Biochemist: Our target is the bacteriophage T5 Orf172 DNA-binding domain-containing protein, and the binder is a nanobody. Both chains are numbered sequentially from their first residue, not by an antibody scheme.
Target sequence: MLEAITPIYEGKAELINKQIAPIVDKFERGYLYVLRLTNGYTKIGISADPTLRLKSLKRGLRSTGVEFDKLWLSVSHINYKENEKEALSFLAEKKKDGEFFKVSFKEALSVVKDLSVKTSFSLEEVEEKEAQRAKFNNWLNDIHGLPRQQKN
Starting nanobody, our first reference: QVQLQESGGGLVQAGGSLRLSCAASGGTISYFSVGWFRQAPGKEREFVAASVAGSDSTYYADSVRGRFTISRDNAKNTVYLEMNSLKPEDTAVYYCAAQYGGIVVEYFQKYAQFWGQGTQVTVSS
Where does the nanobody sit?

Structural biologist: Mostly along a patch that mixes strand residues I8, Y9 and Y31 with loop residues such as P7, A21, D25, R29, V75, S76 and T119. It is largely nonpolar, with some polar and charged groups. CDR3 does most of the work: binder Y100, V104, Y107 and Y111 all lie against the target. Everything here, structures and binding effects alike, is computed; nothing has been measured in a laboratory.

Biochemist: Start with G102 in CDR3, whose backbone hydrogen-bonds to the target's Y31. If we make G102T, do we lose affinity?

Structural biologist: Yes, predicted affinity falls by a large margin. The model no longer places the complex with confidence, so T102 has no contacts worth reading. Probably there is little room for a side chain here.

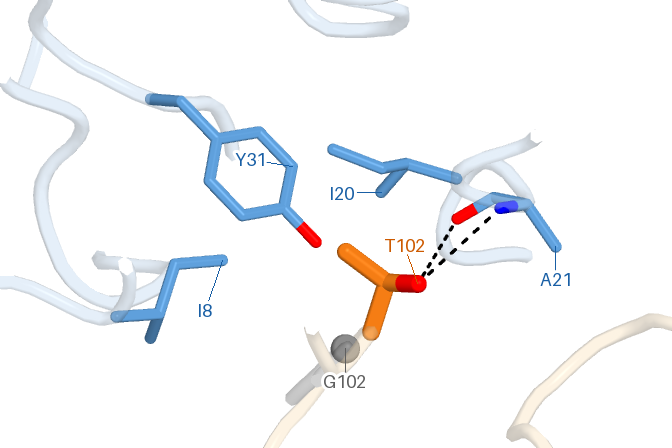
G102T, with the old side chain gray, the new one orange and the target's residues blue, including I8, I20, A21 and Y31. Dashes in these pictures mark polar contacts in a single prediction; the discussion ignores those that don't recur across predictions.

Biochemist: Same glycine, same backbone bond, but now a charged residue. Would the G102E variant bind the target less well than the reference?

Structural biologist: Yes, far less well, by prediction. Again no reliable pose emerges. Glutamate is bulkier than threonine and brings a negative charge, so crowding remains the simplest inference.

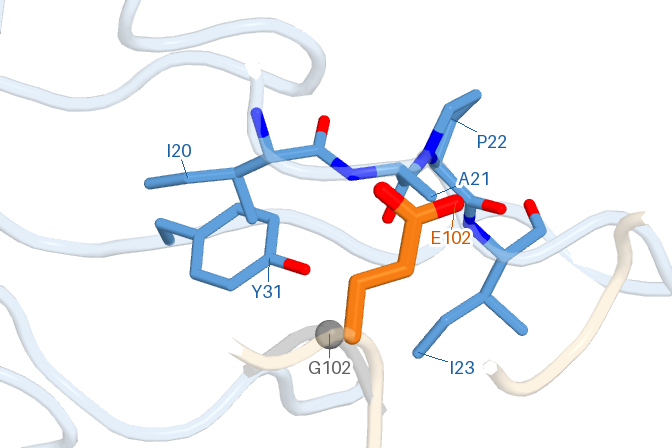
G102E laid onto the earlier design's pose, near target residues I20, A21, P22, I23 and Y31.

Biochemist: E106, also in CDR3, forms a salt bridge with the target's K18. Tighter or looser binding after E106D?

Structural biologist: Tighter, according to the model. D106 gives up the salt bridge and hydrogen-bonds to the target's Q19 instead. The shorter acid may suit that neighbor better, though the contacts alone don't show why the trade pays. E106D joins the reference.

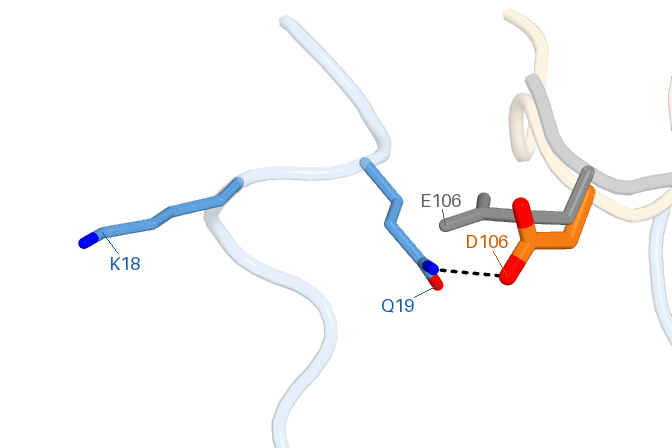
E106D beside target residues K18 and Q19.

Biochemist: Next, a pair. Y100 hydrogen-bonds to R29 and to the backbone of T119, and lies against R29, V75, S76 and T119. Y107 rests on the target's Y9. If we make Y100L/Y107F, do we lose affinity?

Structural biologist: No, affinity is predicted to hold about level. L100 keeps only T119, while F107 still rests on Y9. The tyrosine's polar contacts may matter less than they look, but with two mutations at once, one could be masking the other. The reference stays put.

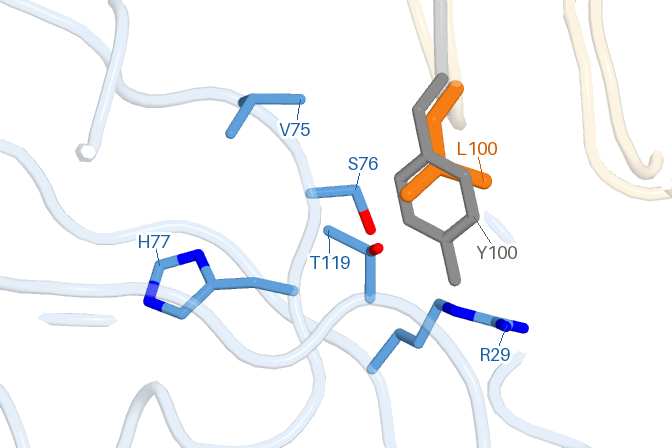
Y100L near target residues R29, V75, S76, H77 and T119.

Biochemist: V104 nestles against the target's Y9, I16, Q19 and I20. Would the V104W variant bind less well than the reference?

Structural biologist: Yes, the prediction is far less well. The model finds no dependable pose for W104. The likely problem is size: tryptophan is much larger than valine.

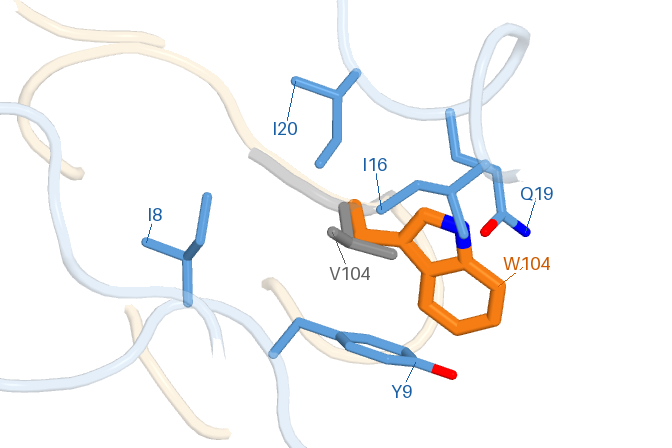
V104W laid onto the earlier design's pose, near target residues I8, Y9, I16, Q19 and I20.

Biochemist: Another pair: Y59M/Y107Q. Y59, in CDR2, only grazes K18 and Q19, and Y107 lies on Y9. Tighter or looser?

Structural biologist: Tighter, by prediction. M59 has no lasting contact with the target. Q107 still covers Y9, and its side chain adds a hydrogen bond to the backbone of E10. That bond is a plausible source of the gain, but the pair was never split, so neither mutation can claim it. Both enter the reference, alongside E106D.

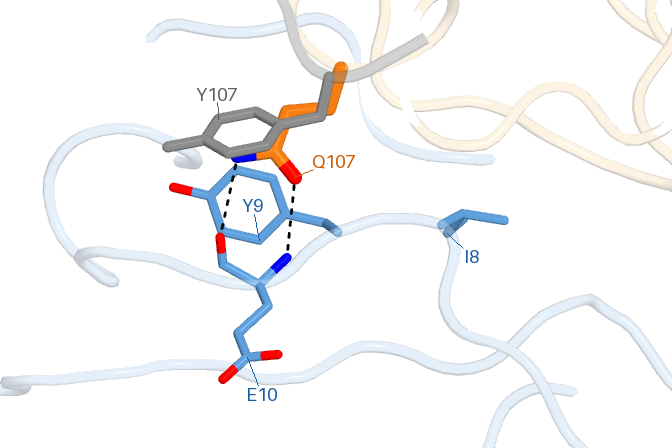
Y107Q near target residues I8, Y9 and E10.

Biochemist: Back to Y100, which still has its hydrogen bonds to R29 and the T119 backbone, and its packing on R29, V75, S76 and T119. If we make Y100I on its own, do we lose affinity?

Structural biologist: Yes, and the predicted loss is large. The whole pose shifts: I100 now sits against F27 and V126, with a backbone hydrogen bond to R29. Isoleucine can't replace the tyrosine's side-chain hydrogen bonds, but leucine couldn't either, so that isn't a full explanation.

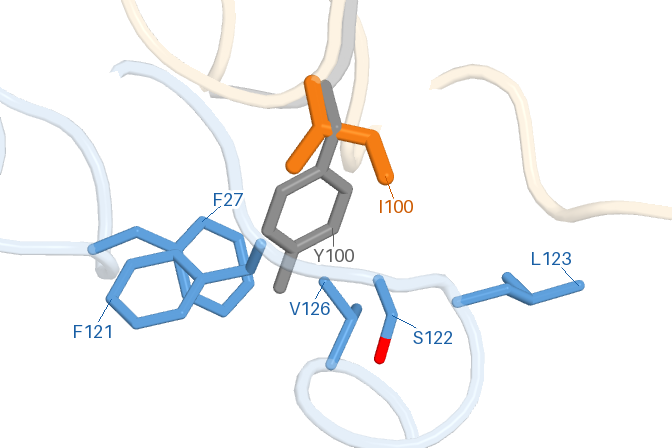
Y100I, with the old binder laid onto the new pose, near target residues F27, F121, S122, L123 and V126.

Biochemist: Now Y100V/G102Y, which changes that same tyrosine and the glycine whose backbone bonds to the target's Y31. Would this variant bind less well than the reference?

Structural biologist: Yes, far less well, as modelled. Neither new residue gets a trustworthy position. A large side chain at 102 fits the crowding idea, though the contribution of Y100V can't be separated out.

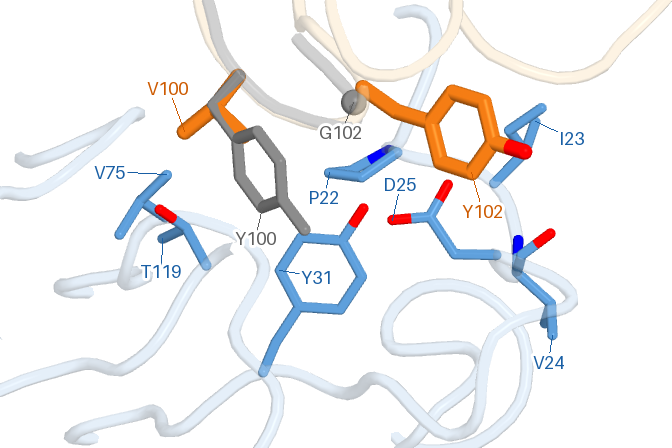
Y100V/G102Y laid onto the earlier design's pose, near target residues P22, I23, V24, D25, Y31, V75 and T119.

Biochemist: G102R/Y111F pairs the glycine with Y111, which lies across P7, I8 and Y9. Tighter or looser?

Structural biologist: Much looser, the model says. R102 lies on A21, and the backbone bond to the target's Y31 is gone. F111 holds all three of its neighbors, and binder Q99 even gains a hydrogen bond to the backbone of P7. Bulk at 102 is again the likelier suspect, but the pair doesn't prove it.

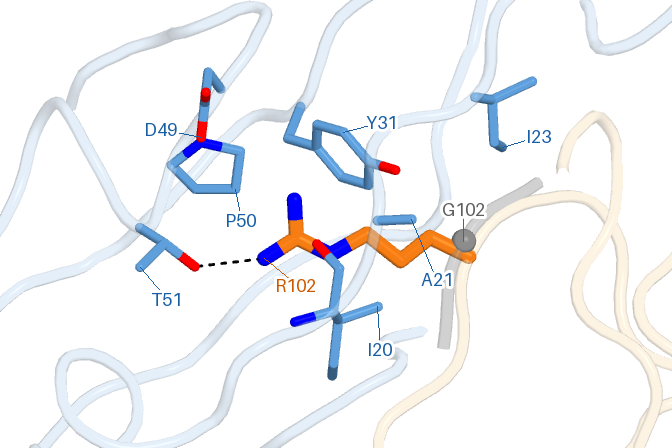
G102R near target residues I20, A21, I23, Y31, D49, P50 and T51.

Biochemist: The reference has changed since we tried glutamate at 102, yet G102 keeps its backbone bond to the target's Y31. If we make G102E in this newer background, do we lose affinity?

Structural biologist: Yes, with another large predicted drop and no pose to rely on. The mutations carried forward since then don't make room for that side chain.

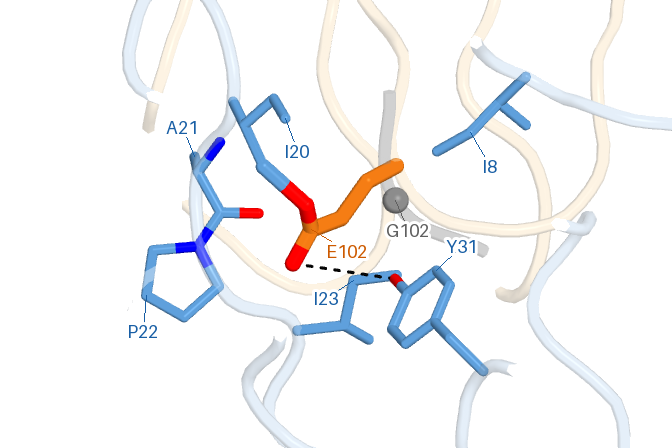
G102E near target residues I8, I20, A21, P22, I23 and Y31.

Biochemist: Then I103N/D106Q. I103 skims I8, I20 and A21, while D106 rests on Q19. Would this variant bind less well than the reference?

Structural biologist: Yes, far less well, by prediction. The nanobody takes up a different pose, in which N103 lightly touches I23, D25, R29 and S76, and Q106 has no stable partner. One mutation swaps a nonpolar side chain for a polar one and the other removes a charge; which does the damage is unresolved.

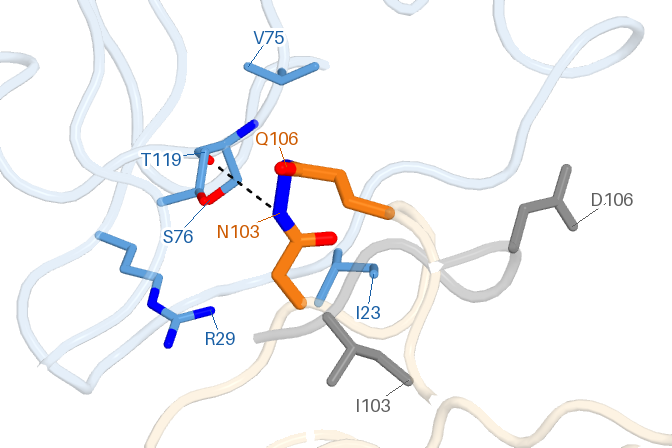
I103N/D106Q, with the old binder laid onto the new pose, near target residues I23, R29, V75, S76 and T119.

Biochemist: What about V104L/Q107L? V104 lies against Y9 and I16; Q107 covers Y9 and hydrogen-bonds to the backbone of E10. Tighter or looser?

Structural biologist: Much looser in the prediction, with no convincing pose. Leucine is larger than valine at 104, and at 107 it can't form glutamine's hydrogen bond. Either could be responsible.

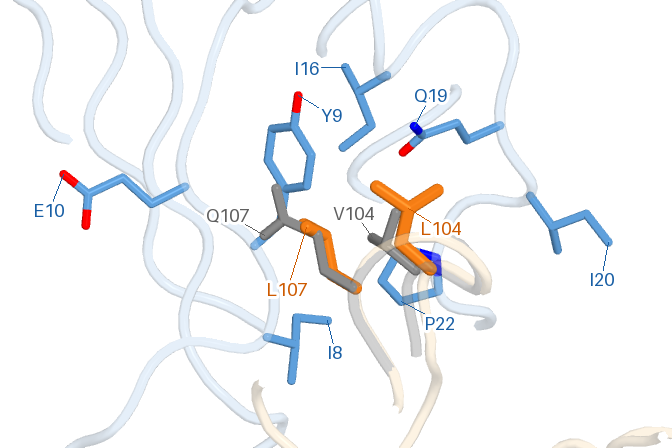
V104L/Q107L laid onto the earlier design's pose, near target residues I8, Y9, E10, I16, Q19, I20 and P22.

Biochemist: Q109 has no lasting contact with the target. If we make Q109G, do we lose affinity?

Structural biologist: No, predicted affinity is about the same. G109 doesn't engage the target either, which fits a position outside the working interface. The reference is unchanged.

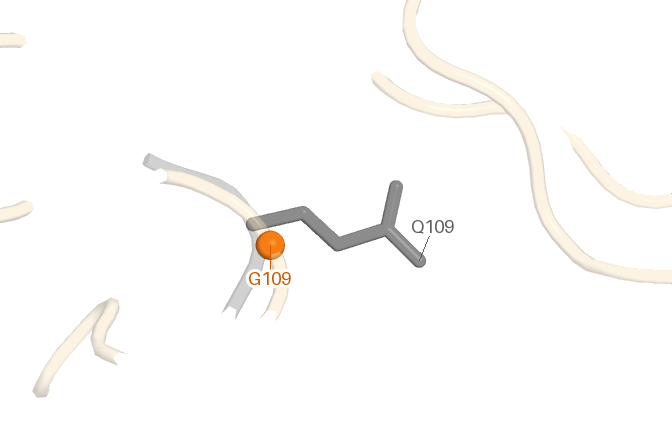
Q109G, with no target residue close enough to be drawn.

Biochemist: V104 again, still against Y9 and I16, but with a side chain of similar size. Would the V104T variant bind less well than the reference?

Structural biologist: Yes, far less well, as computed. The pose shifts, T104 only brushes I23, and elsewhere Y100 loses V75 and Y111 loses Y9. Since threonine is close to valine in size, its polarity is the probable fault in this nonpolar spot.

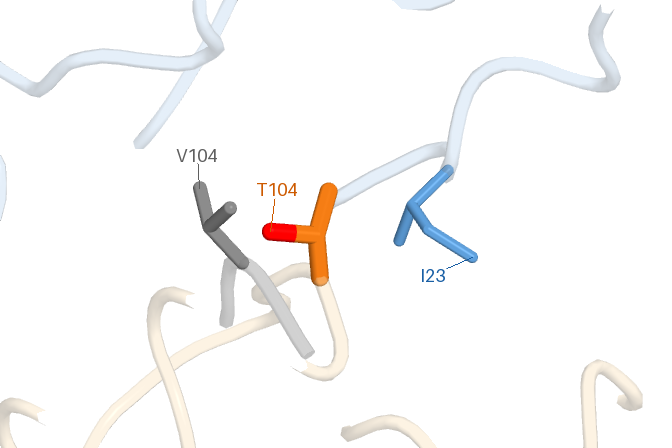
V104T, with the old binder laid onto the new pose, near target residue I23.

Biochemist: Y100 still has its two hydrogen bonds, to R29 and the T119 backbone, plus packing on R29, V75, S76 and T119. Tighter or looser after Y100T?

Structural biologist: Tighter, by prediction. T100 keeps a hydrogen bond to R29 and its packing on V75 and T119. Binder Y31, in CDR1, gains a backbone hydrogen bond to R29 and packing on S120. A small side chain that is still polar seems to suit this spot. Y100T goes into the reference.

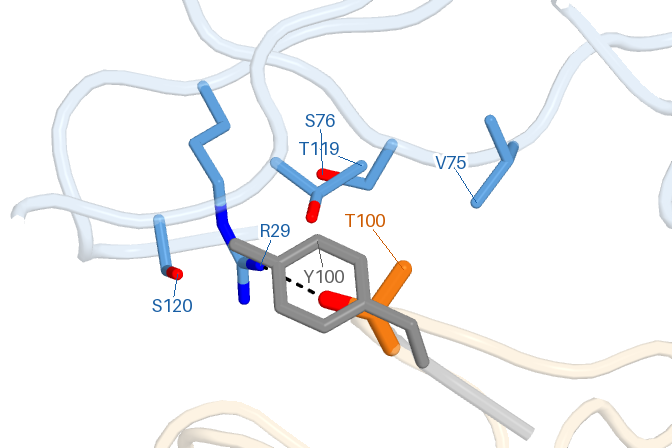
Y100T near target residues R29, V75, S76, T119 and S120.

Biochemist: S55, in CDR2, makes no steady contact with the target. If we make S55L, do we lose affinity?

Structural biologist: No, we gain it, in the model's estimate. L55 reaches P22, V24 and K26, which probably adds nonpolar contact where serine offered none. The gain comes even though binder Y31 lets go of S120 and T100 drops its hydrogen bond to R29. S55L is carried forward.

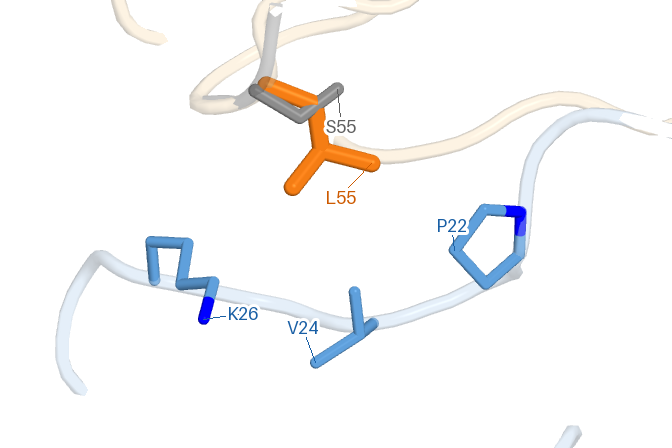
S55L near target residues P22, V24 and K26.

Biochemist: Q107 covers Y9 and hydrogen-bonds to the E10 backbone. Would the Q107N variant bind less well than the reference?

Structural biologist: Yes, less well, by prediction. N107 hydrogen-bonds to the backbone of I8 instead and no longer covers Y9. Asparagine is shorter, so it may not reach both. Nearby, V104 loses I16 and the backbone of V105 loses its bond to Q19; new contacts from binder Y31 and T100 don't make up for it.

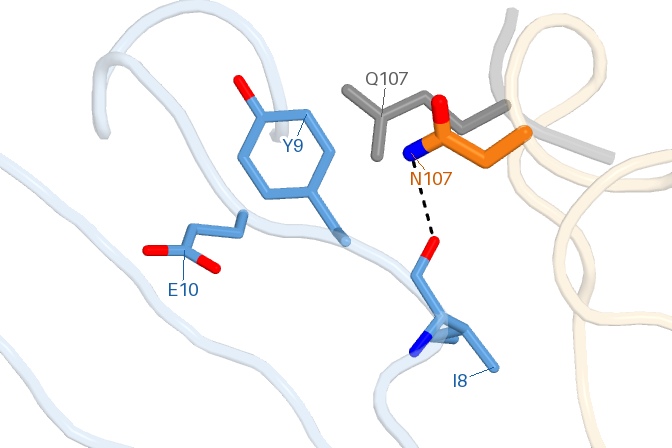
Q107N near target residues I8, Y9 and E10.

Biochemist: And Y111, which lies on P7, I8 and Y9. Tighter or looser after Y111L?

Structural biologist: Looser, the prediction says. L111 touches the same three residues, so the contact pattern there doesn't explain the drop; losing the aromatic ring may weaken the packing. Other contacts change too: K110 gains a salt bridge with E10, while L55 loses K26 and V104 loses I16.

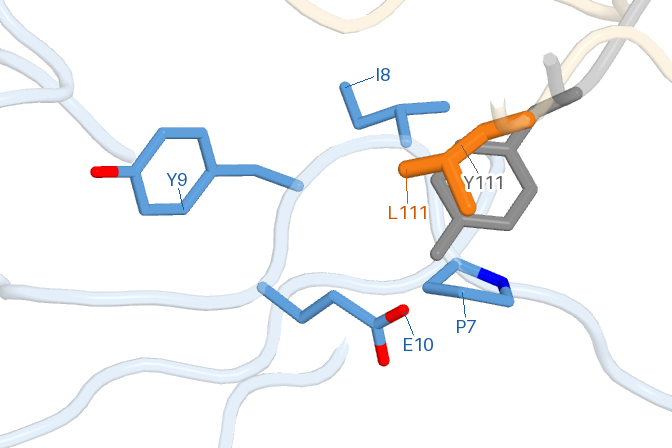
Y111L near target residues P7, I8, Y9 and E10.

Biochemist: So which design comes out on top?

Structural biologist: The reference carrying S55L/Y59M/Y100T/E106D/Y107Q. It is predicted to bind far better than the starting nanobody, and its modelled interface is confident. Whether it really binds is unknown.
Final nanobody: QVQLQESGGGLVQAGGSLRLSCAASGGTISYFSVGWFRQAPGKEREFVAASVAGLDSTMYADSVRGRFTISRDNAKNTVYLEMNSLKPEDTAVYYCAAQTGGIVVDQFQKYAQFWGQGTQVTVSS

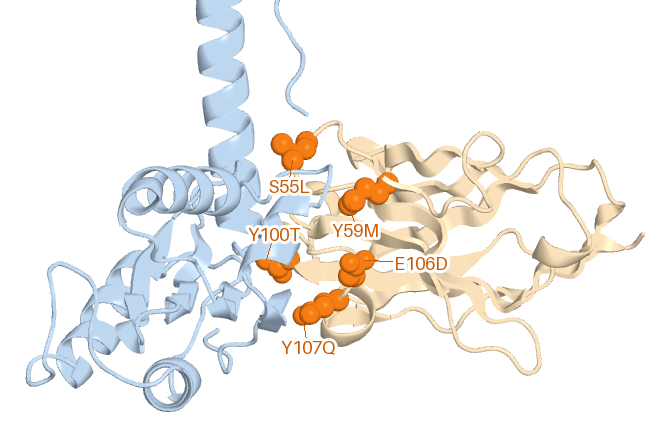
The whole final complex, with the target pale blue, the binder pale orange and the side chains that differ from the start shown as orange spheres.

Biochemist: What does this target want from a binder?

Structural biologist: Above all, the predictions favor leaving G102 alone. Every side chain tried there comes with a large predicted loss, including threonine and glutamate on their own. Next is V104, which faces Y9 and I16 and calls for something compact and nonpolar: tryptophan and threonine each fail alone, and leucine fails alongside Q107L.

At 111, keep the aromatic tyrosine over P7, I8 and Y9. Leucine is worse, and phenylalanine was only seen together with G102R. At 107, glutamine does better than asparagine, covering Y9 while bonding to the E10 backbone.

Biochemist: And the positions that improve?

Structural biologist: Position 100, near V75 and T119, favors small, polar threonine over tyrosine. Avoid isoleucine; leucine held level only alongside Y107F. Position 55 favors a nonpolar side chain that reaches P22, V24 and K26. At 106, aspartate beats glutamate near Q19, while the neutral glutamine was tested only with I103N. M59 touches Q19 and A21 in the final model, but its own share of the gain is unknown. Position 109 looks free to vary, at least to glycine.